# Designing a nanobody against RsfS

The bacterial ribosomal silencing factor RsfS keeps the large and small ribosomal subunits from joining.

Target sequence: MPQDVEKLVNLVEEAAEEKKANDITILDVGKVSVVADYFVIASGGSRTQVYAIADNIMEKMKEAGYDLLHREGYNEGVWVLLDYGDIVVHIFQPEERSFYNLERLWSHAPRAGNNSPDNNVDNEL

Starting nanobody: QVQLQESGGGLVQAGGSLRLSCTTSGFDLDLTAISWFRQAPGEEREFVGEIAVDGGNTRYADSVKGRFTISRDNAKNTFYLQMNSLKTEDTAVYYCARRNIFRVNRYDPSNYDPWGQGTQVTVSS

Structure prediction before any mutation:
């Protein structure tokens, strides 16, 4: 991950964590998307929590000098998309996240932080 | 480029059934759903239903719920619209269309690109 993009991702992650976002996931989409390099995906358990996550991200990014290029779904608070160019942030309620399952589109890449499957140890036989 | 082609339209009596196909040349990471729309003469394109690209979850407009079913084949390159208990008001050109990850509102035809060329369904009384 390039250092300038890592700075954006870290800022978004920290802002989401401040509002207790669940299941924050970063997807490397730059090989196949012409409009973004990374997705940051997070969940809020309610419309109110989704608002709080989205608002805090927008506030922190604005303070750091990053312009929001496009926003979708904010009023409904079920799936909010925040487009910052190199990264796109997706904030879902859990049902909507499961419905589209954006992570599965890159299902051959294991998630970061869970890379010790016991199957490799068990399969040495 | 993703391309879509509908087929299977025709003339059918009210109460009858018809199965439409949507064949696609591929998918990319910014694809979230394949949707069916329909357009009667002089009307705007109307959302019929969608299937999420991953997992196959489906949603339907109220006007067709319980009568129409969206599915896909095992090879994942063809999507179907099974239309049962057809009514004369179902007469329209039916389109399949792609909605990418940057567009959240499923009901807005402007959020879809590309579109298929359409297939005519005519329901006679």
């Amino acid at each position: 991950m390039p250092q300038d993009v890592e700075k954006l991702v870290n800022l978004v992650e920290e802002a989401a964590e401040e509002k207790k976002a669940n299941d924050i996931t970063i997807l490397d989409v730059g090989k196949v998307s012409v409009v973004a390099d990374y997705f940051v995906i997070a969940s809020g358990g309610s419309r109110t929590q989704v608002y709080a996550i989205a608002d805090n991200i927008m506030e922190k990014m604005k303070e750091a000098g990053y312009d929001l290029l496009h926003r979708e779904g904010y009023n409904e608070g079920v799936w909010v998309l925040l487009d910052y160019g190199d990264i796109v942030v997706h904030i879902f309620q859990p049902e909507e996240r499961s419905f589209y399952n954006l992570e599965r589109l890159w299902s051959h890449a294991p998630r970061a932080g869970n890379n010790s499957p016991d199957n490799n140890v068990d399969n040495e036989l | 480029q993703v391309q879509l082609q509908e087929s299977g339209g025709g003339l059918v009596q009210a109460g009858g059934s018809l199965r439409l196909s949507c064949t696609t040349s591929g998918f990319d990471l910014d694809l979230t759903a394949i949707s069916w729309f329909r357009q009667a003469p002089g009307e705007e394109r109307e959302f019929v239903g969608e299937i999420a690209v991953d997992g196959g979850n489906t949603r339907y407009a109220d006007s067709v719920k319980g009568r129409f079913t969206i599915s896909r084949d095992n090879a994942k390159n063809t999507f179907y619209l099974q239309m049962n208990s057809l009514k004369t008001e179902d007469t329209a050109v039916y389109y399949c269309a792609r909605r990418n990850i940057f567009r959240v509102n499923r009901y807005d035809p402007s959020n879809y690109d590309p579109w298929g060329q359409g297939t005519q369904v005519t329901v006679s009384s």

The binding site had two main parts. A helical stretch of RsfS presented Glu96, Phe99, Tyr100 and Leu102, while neighbouring strands presented a largely hydrophobic surface of Phe39, Trp79, Leu81 and His90, bordered by Glu72 and the helical Glu76. Residues are numbered sequentially along each chain, not by an antibody scheme. All structures and binding outcomes here were computed predictions, not measurements.

Each variant was compared with the template, the best design up to that point.

## Ile101→Leu

When Ile101→Leu was modelled, the complex was greatly destabilized. In CDR3, Ile101 had packed against target Phe39, His90 and Leu102, but the variant could not be placed reliably. Since the two side chains differ only in branching, shape probably mattered here as well as hydrophobicity.

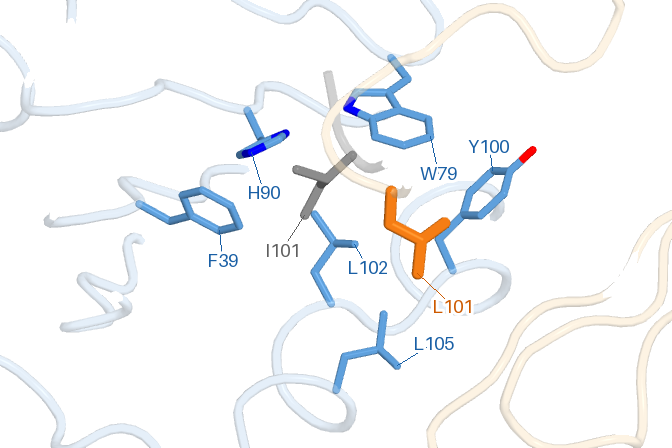
Ile101→Leu near target Phe39, His90 and Leu102, with the old side chain gray, the new one orange and target residues blue. Each close-up shows one of several predicted models, with close polar atoms joined by dashes; some don't hold up in repeat predictions, and the text doesn't count them.

## Arg59→Pro/Val104→Trp

With Arg59→Pro/Val104→Trp, the nanobody was predicted to bind far more loosely. Arg59 in CDR2 had formed a salt bridge to target Glu96 and rested on Phe99, while Val104 in CDR3 had met target Glu72 and Trp79. No dependable binding mode emerged. Proline may have distorted the backbone, or tryptophan may have been too bulky.

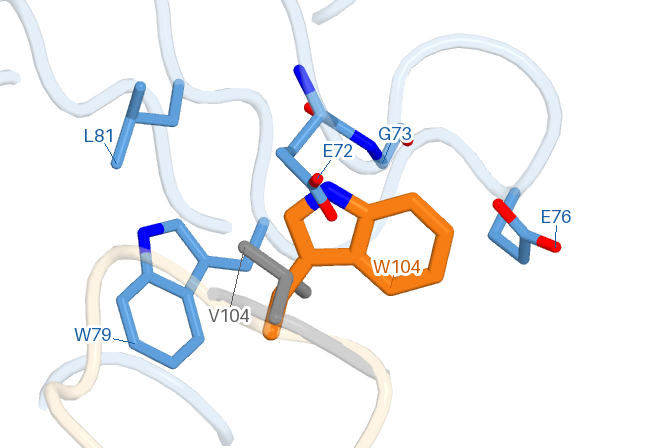
Val104→Trp laid onto the template's pose, near target Glu72, Trp79 and Leu81.

## Leu29→Val

Leu29→Val was computed to be a neutral change. The shorter CDR1 side chain still reached target Val32 but no longer Trp106, suggesting that the lost contact contributed little. The template kept leucine.

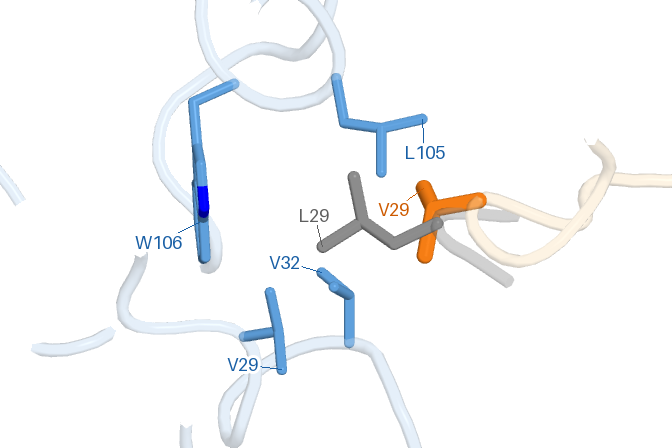
Leu29→Val near target Val32 and Trp106.

## Arg99→Ser/Phe102→Met

When Arg99→Ser/Phe102→Met was modelled, the complex was about as stable as before. In CDR3, serine gave up arginine's hydrogen bond to target Tyr100. Methionine preserved phenylalanine's packing against target Val35, Leu81 and Val88 and added Asp83, as a long, flexible side chain might. Both mutations may have been harmless, or their effects may have cancelled, and neither was kept.

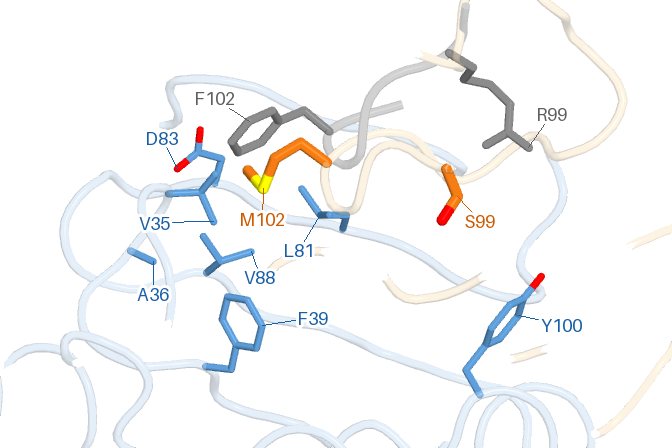
Arg99→Ser/Phe102→Met near target Val35, Leu81, Asp83, Val88 and Tyr100.

## Arg59→Gln

With Arg59→Gln, the nanobody was expected to bind much as before. Glutamine lost the salt bridge to target Glu96 but still lay against Phe99, so the charge appeared dispensable. Arginine stayed in the template.

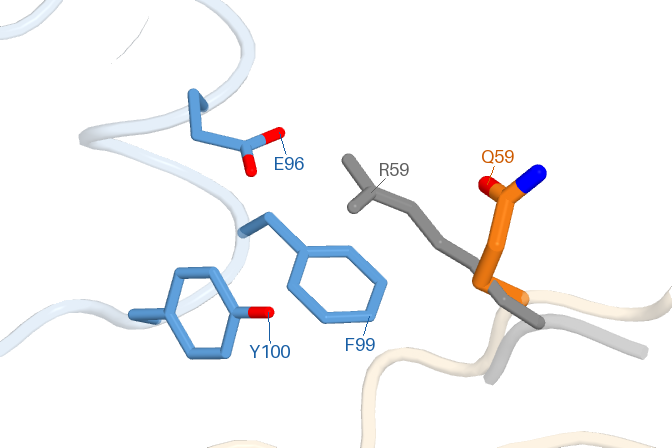
Arg59→Gln near target Glu96, Phe99 and Tyr100.

## Ala52→Glu/Val104→Phe

Ala52→Glu/Val104→Phe was a large predicted setback. Ala52 in CDR2 had sat against the rings of target Phe99 and Tyr100, and binder Val104 against target Glu72 and Trp79. The variant had no convincing fit. Burying a charge at the first position or crowding the second could each have been responsible.

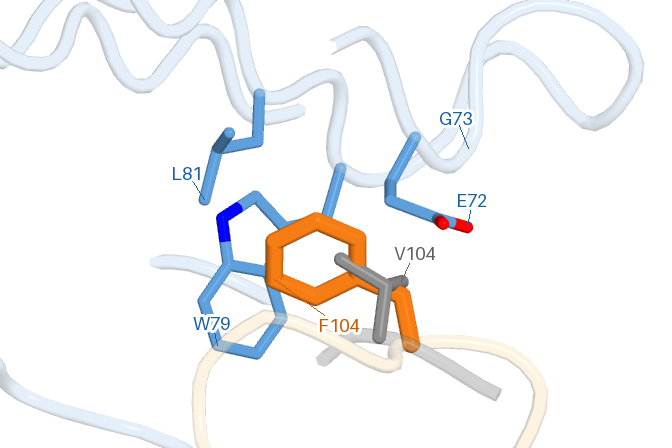
Val104→Phe near target Glu72, Trp79 and Leu81.

## Asp28→Ser/Arg103→Tyr

When Asp28→Ser/Arg103→Tyr was modelled, the complex was stabilized, and this variant became the template. Position 28 in CDR1 made no lasting contact with either side chain. In CDR3, Tyr103 traded a salt bridge to target Glu72 for packing against His70. Next to it, binder Phe102 gained a backbone hydrogen bond to that histidine and a contact with target Asp83. These contacts plausibly helped, although neither mutation was tested alone.

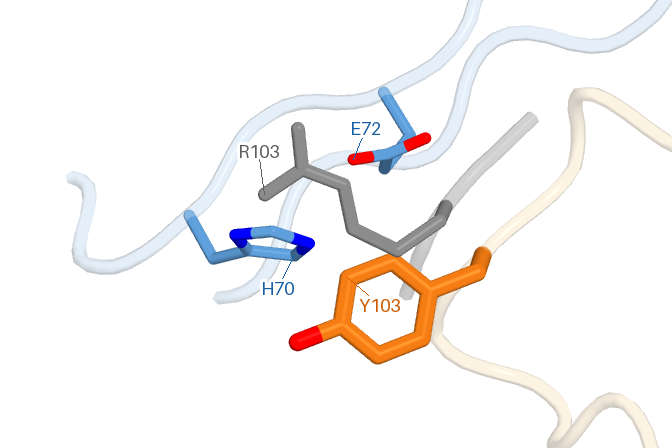
Arg103→Tyr near target His70 and Glu72.

## Asn57→Arg/Phe102→Thr

Once Asn57→Arg/Phe102→Thr was introduced, predicted binding became much looser. Asn57 in CDR2 had hydrogen-bonded to the backbone of target Phe99, and binder Phe102 had covered target Val35, Leu81, Asp83 and Val88. The variant's position on RsfS was uncertain. Arginine may have been too long for that hydrogen bond, or threonine too small and polar to replace the ring.

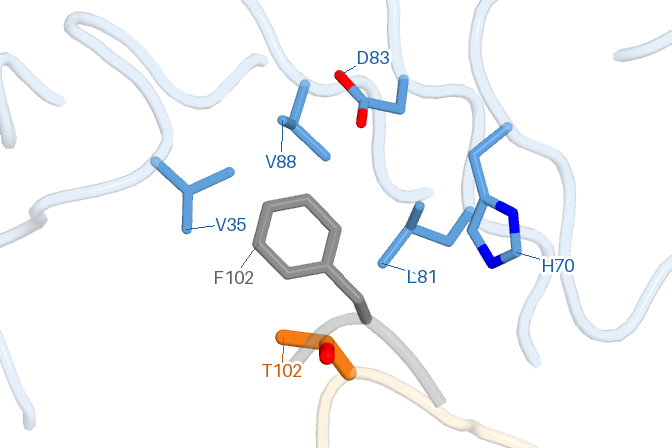
Phe102→Thr near target Val35, His70, Leu81 and Val88.

## Glu50→Asp

The prediction for Glu50→Asp was a severe setback. Glu50 in CDR2 had leaned on target Phe99 and Tyr100 and hydrogen-bonded to the latter, whereas aspartate gave no reliable complex. It carries the same charge but is one methylene shorter, which suggested that reach was essential.

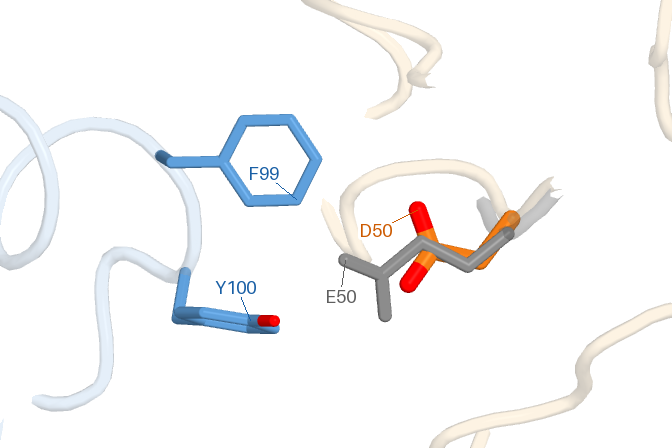
Glu50→Asp laid onto the template's pose, near target Phe99 and Tyr100.

## Ser28→Thr/Tyr103→Ala

Modelling Ser28→Thr/Tyr103→Ala gave a less stable complex. Position 28 still had no steady partner, while Ala103 lost the packing against target His70 and only grazed Glu72. Removing the ring was the likelier cause, and a new hydrogen bond from binder Arg59 to target Tyr100 did not compensate.

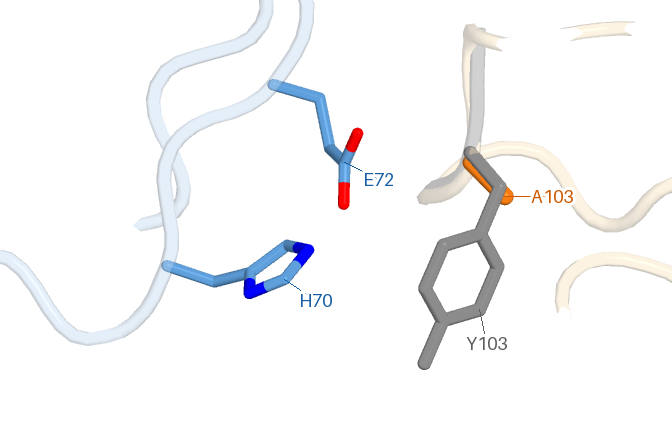
Tyr103→Ala near target His70 and Glu72.

## Gly55→Thr

With Gly55→Thr, the nanobody was predicted to bind more tightly, and the mutation joined the template. Glycine had made no persistent contact from this CDR2 position. Threonine, with both a hydroxyl and a methyl group, hydrogen-bonded to the backbone of target Phe99 and packed against Tyr100 and Asn101.

The nanobody also shifted, so the benefit may have extended beyond one side chain. Its Arg59 and Ile101 gained contacts with target Tyr100, and its Phe102 reached target Phe39. The losses included a hydrogen bond from binder Asp54 to target Asn101.

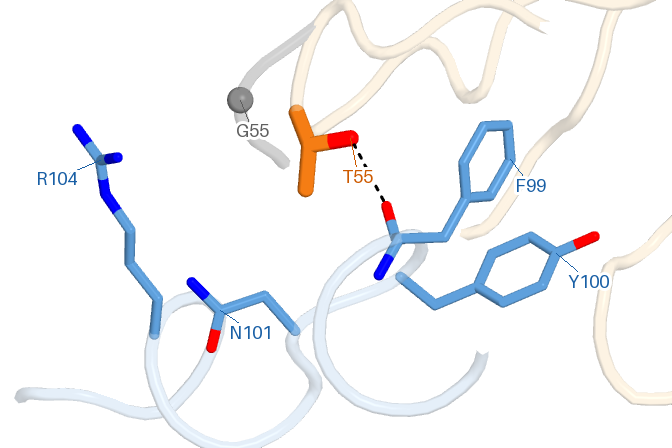
Gly55→Thr near target Phe99, Tyr100 and Asn101.

## Ala52→Leu/Asn105→His

Ala52→Leu/Asn105→His was a computed setback. In CDR3, His105 packed against and hydrogen-bonded to target Glu76, which asparagine had only brushed. Leu52 still touched target Phe99 and Tyr100, but binder Thr55 and Glu50 lost their hydrogen bonds to that pair. The larger leucine may have displaced its neighbours.

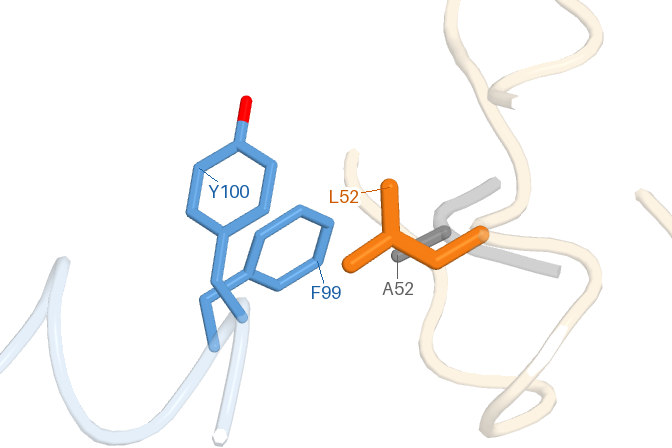
Ala52→Leu near target Phe99 and Tyr100.

## Thr58→Met/Phe102→Val

When Thr58→Met/Phe102→Val was modelled, the complex was strongly destabilized. Position 58 in CDR2 merely skimmed target Phe99 before and after. In this template, binder Phe102 had nestled among target Phe39, Trp79, Leu81, His90 and Leu102, whereas valine reached only Phe39. Leaving this hydrophobic surface poorly covered was the most plausible cause.

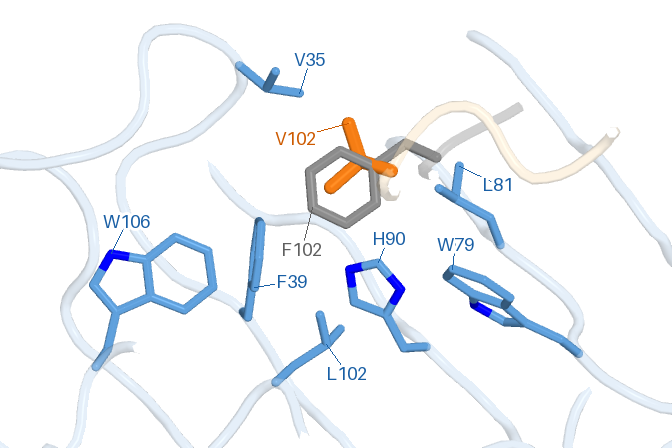
Phe102→Val near target Phe39, Trp79, Leu81, His90 and Leu102.

## Tyr103→Arg/Arg106→Pro

Once Tyr103→Arg/Arg106→Pro was introduced, predicted binding tightened, and both mutations were kept. Tyr103 had by then made only glancing contact with target Glu72, and arginine restored the salt bridge. Pro106 gave up a salt bridge to target Glu96, but binder Val104 gained packing against target Leu81, and binder Asn105 a hydrogen bond to target Glu76. Proline may have favourably constrained CDR3, although its contribution could not be separated from arginine's.

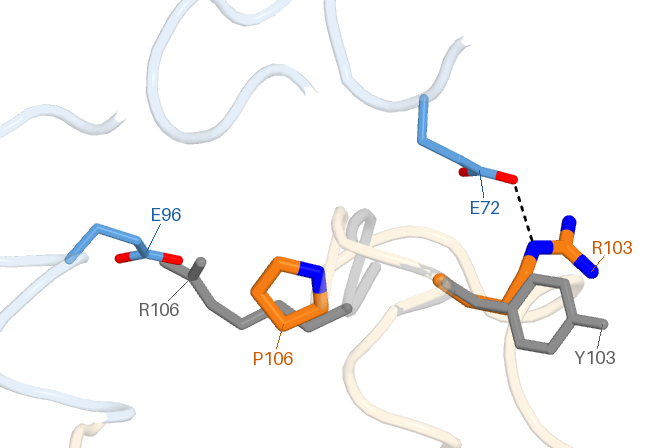
Tyr103→Arg/Arg106→Pro near target Glu72 and Glu96.

## Glu50→Gln/Val104→Ile

Glu50→Gln/Val104→Ile was predicted to be a major setback. Gln50 kept the hydrogen bond to target Tyr100 but lost contact with Phe99, while Ile104 met the same residues as valine. The nanobody shifted, gaining a salt bridge from its Asp54 to target Arg104 but losing contacts that included its Ile101 with target Trp79 and its Arg59 with target Tyr100. These exchanges did not clearly explain so large a decline.

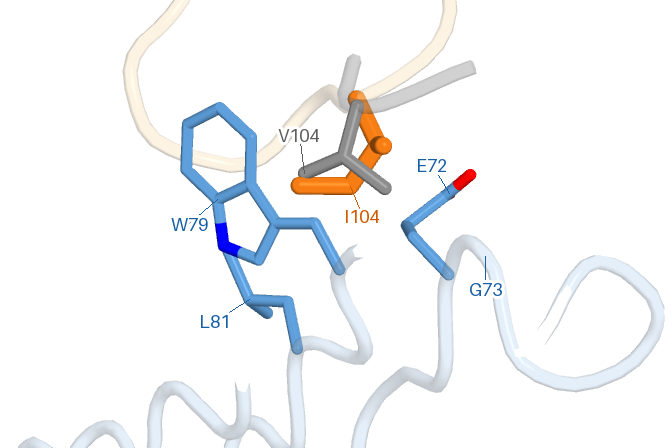
Val104→Ile near target Glu72, Trp79 and Leu81.

## The resulting design

The best design carried Asp28→Ser/Gly55→Thr/Arg106→Pro, with position 103 back at its original arginine. Its predicted binding was far better than the starting nanobody's, and its interface was modelled with confidence.

Final sequence: QVQLQESGGGLVQAGGSLRLSCTTSGFSLDLTAISWFRQAPGEEREFVGEIAVDTGNTRYADSVKGRFTISRDNAKNTFYLQMNSLKTEDTAVYYCARRNIFRVNPYDPSNYDPWGQGTQVTVSS

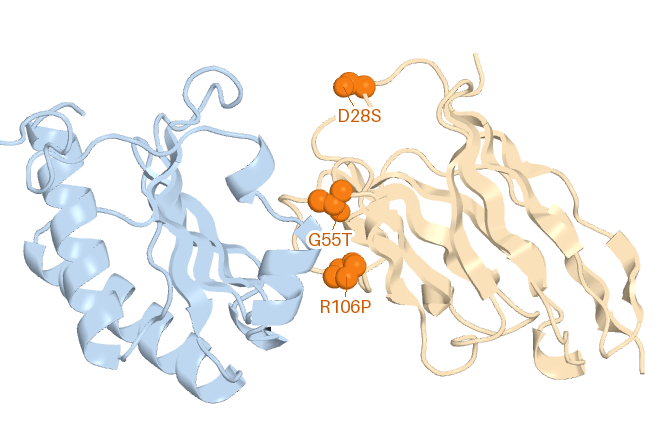
The final complex, with RsfS pale blue, the nanobody pale orange and side chains that differ from the start as orange spheres.

## What RsfS wanted from a binder

Against target Phe99 and Tyr100, the predictions favoured a closely fitted CDR2, with a small Ala52 among the hydrogen-bonding Glu50, Thr55 and Asn57. Binder position 59 accepted either arginine or glutamine.

Over the target's hydrophobic strands, they favoured the branched Ile101, a large nonpolar residue such as Phe102, and a compact Val104. At the acidic border, binder Arg103 and Asn105 paired with target Glu72 and Glu76, in a loop containing Pro106. The preferred residue at binder position 103 seemed to depend on the pose.

The predictions argued against shortening Glu50 or rebranching Ile101. Variants with larger residues at 52 or 104, or small ones at 102, also fared poorly, though always alongside a second mutation. Overall, close packing and well-placed hydrogen bonds appeared to matter more than salt bridges to target Glu96.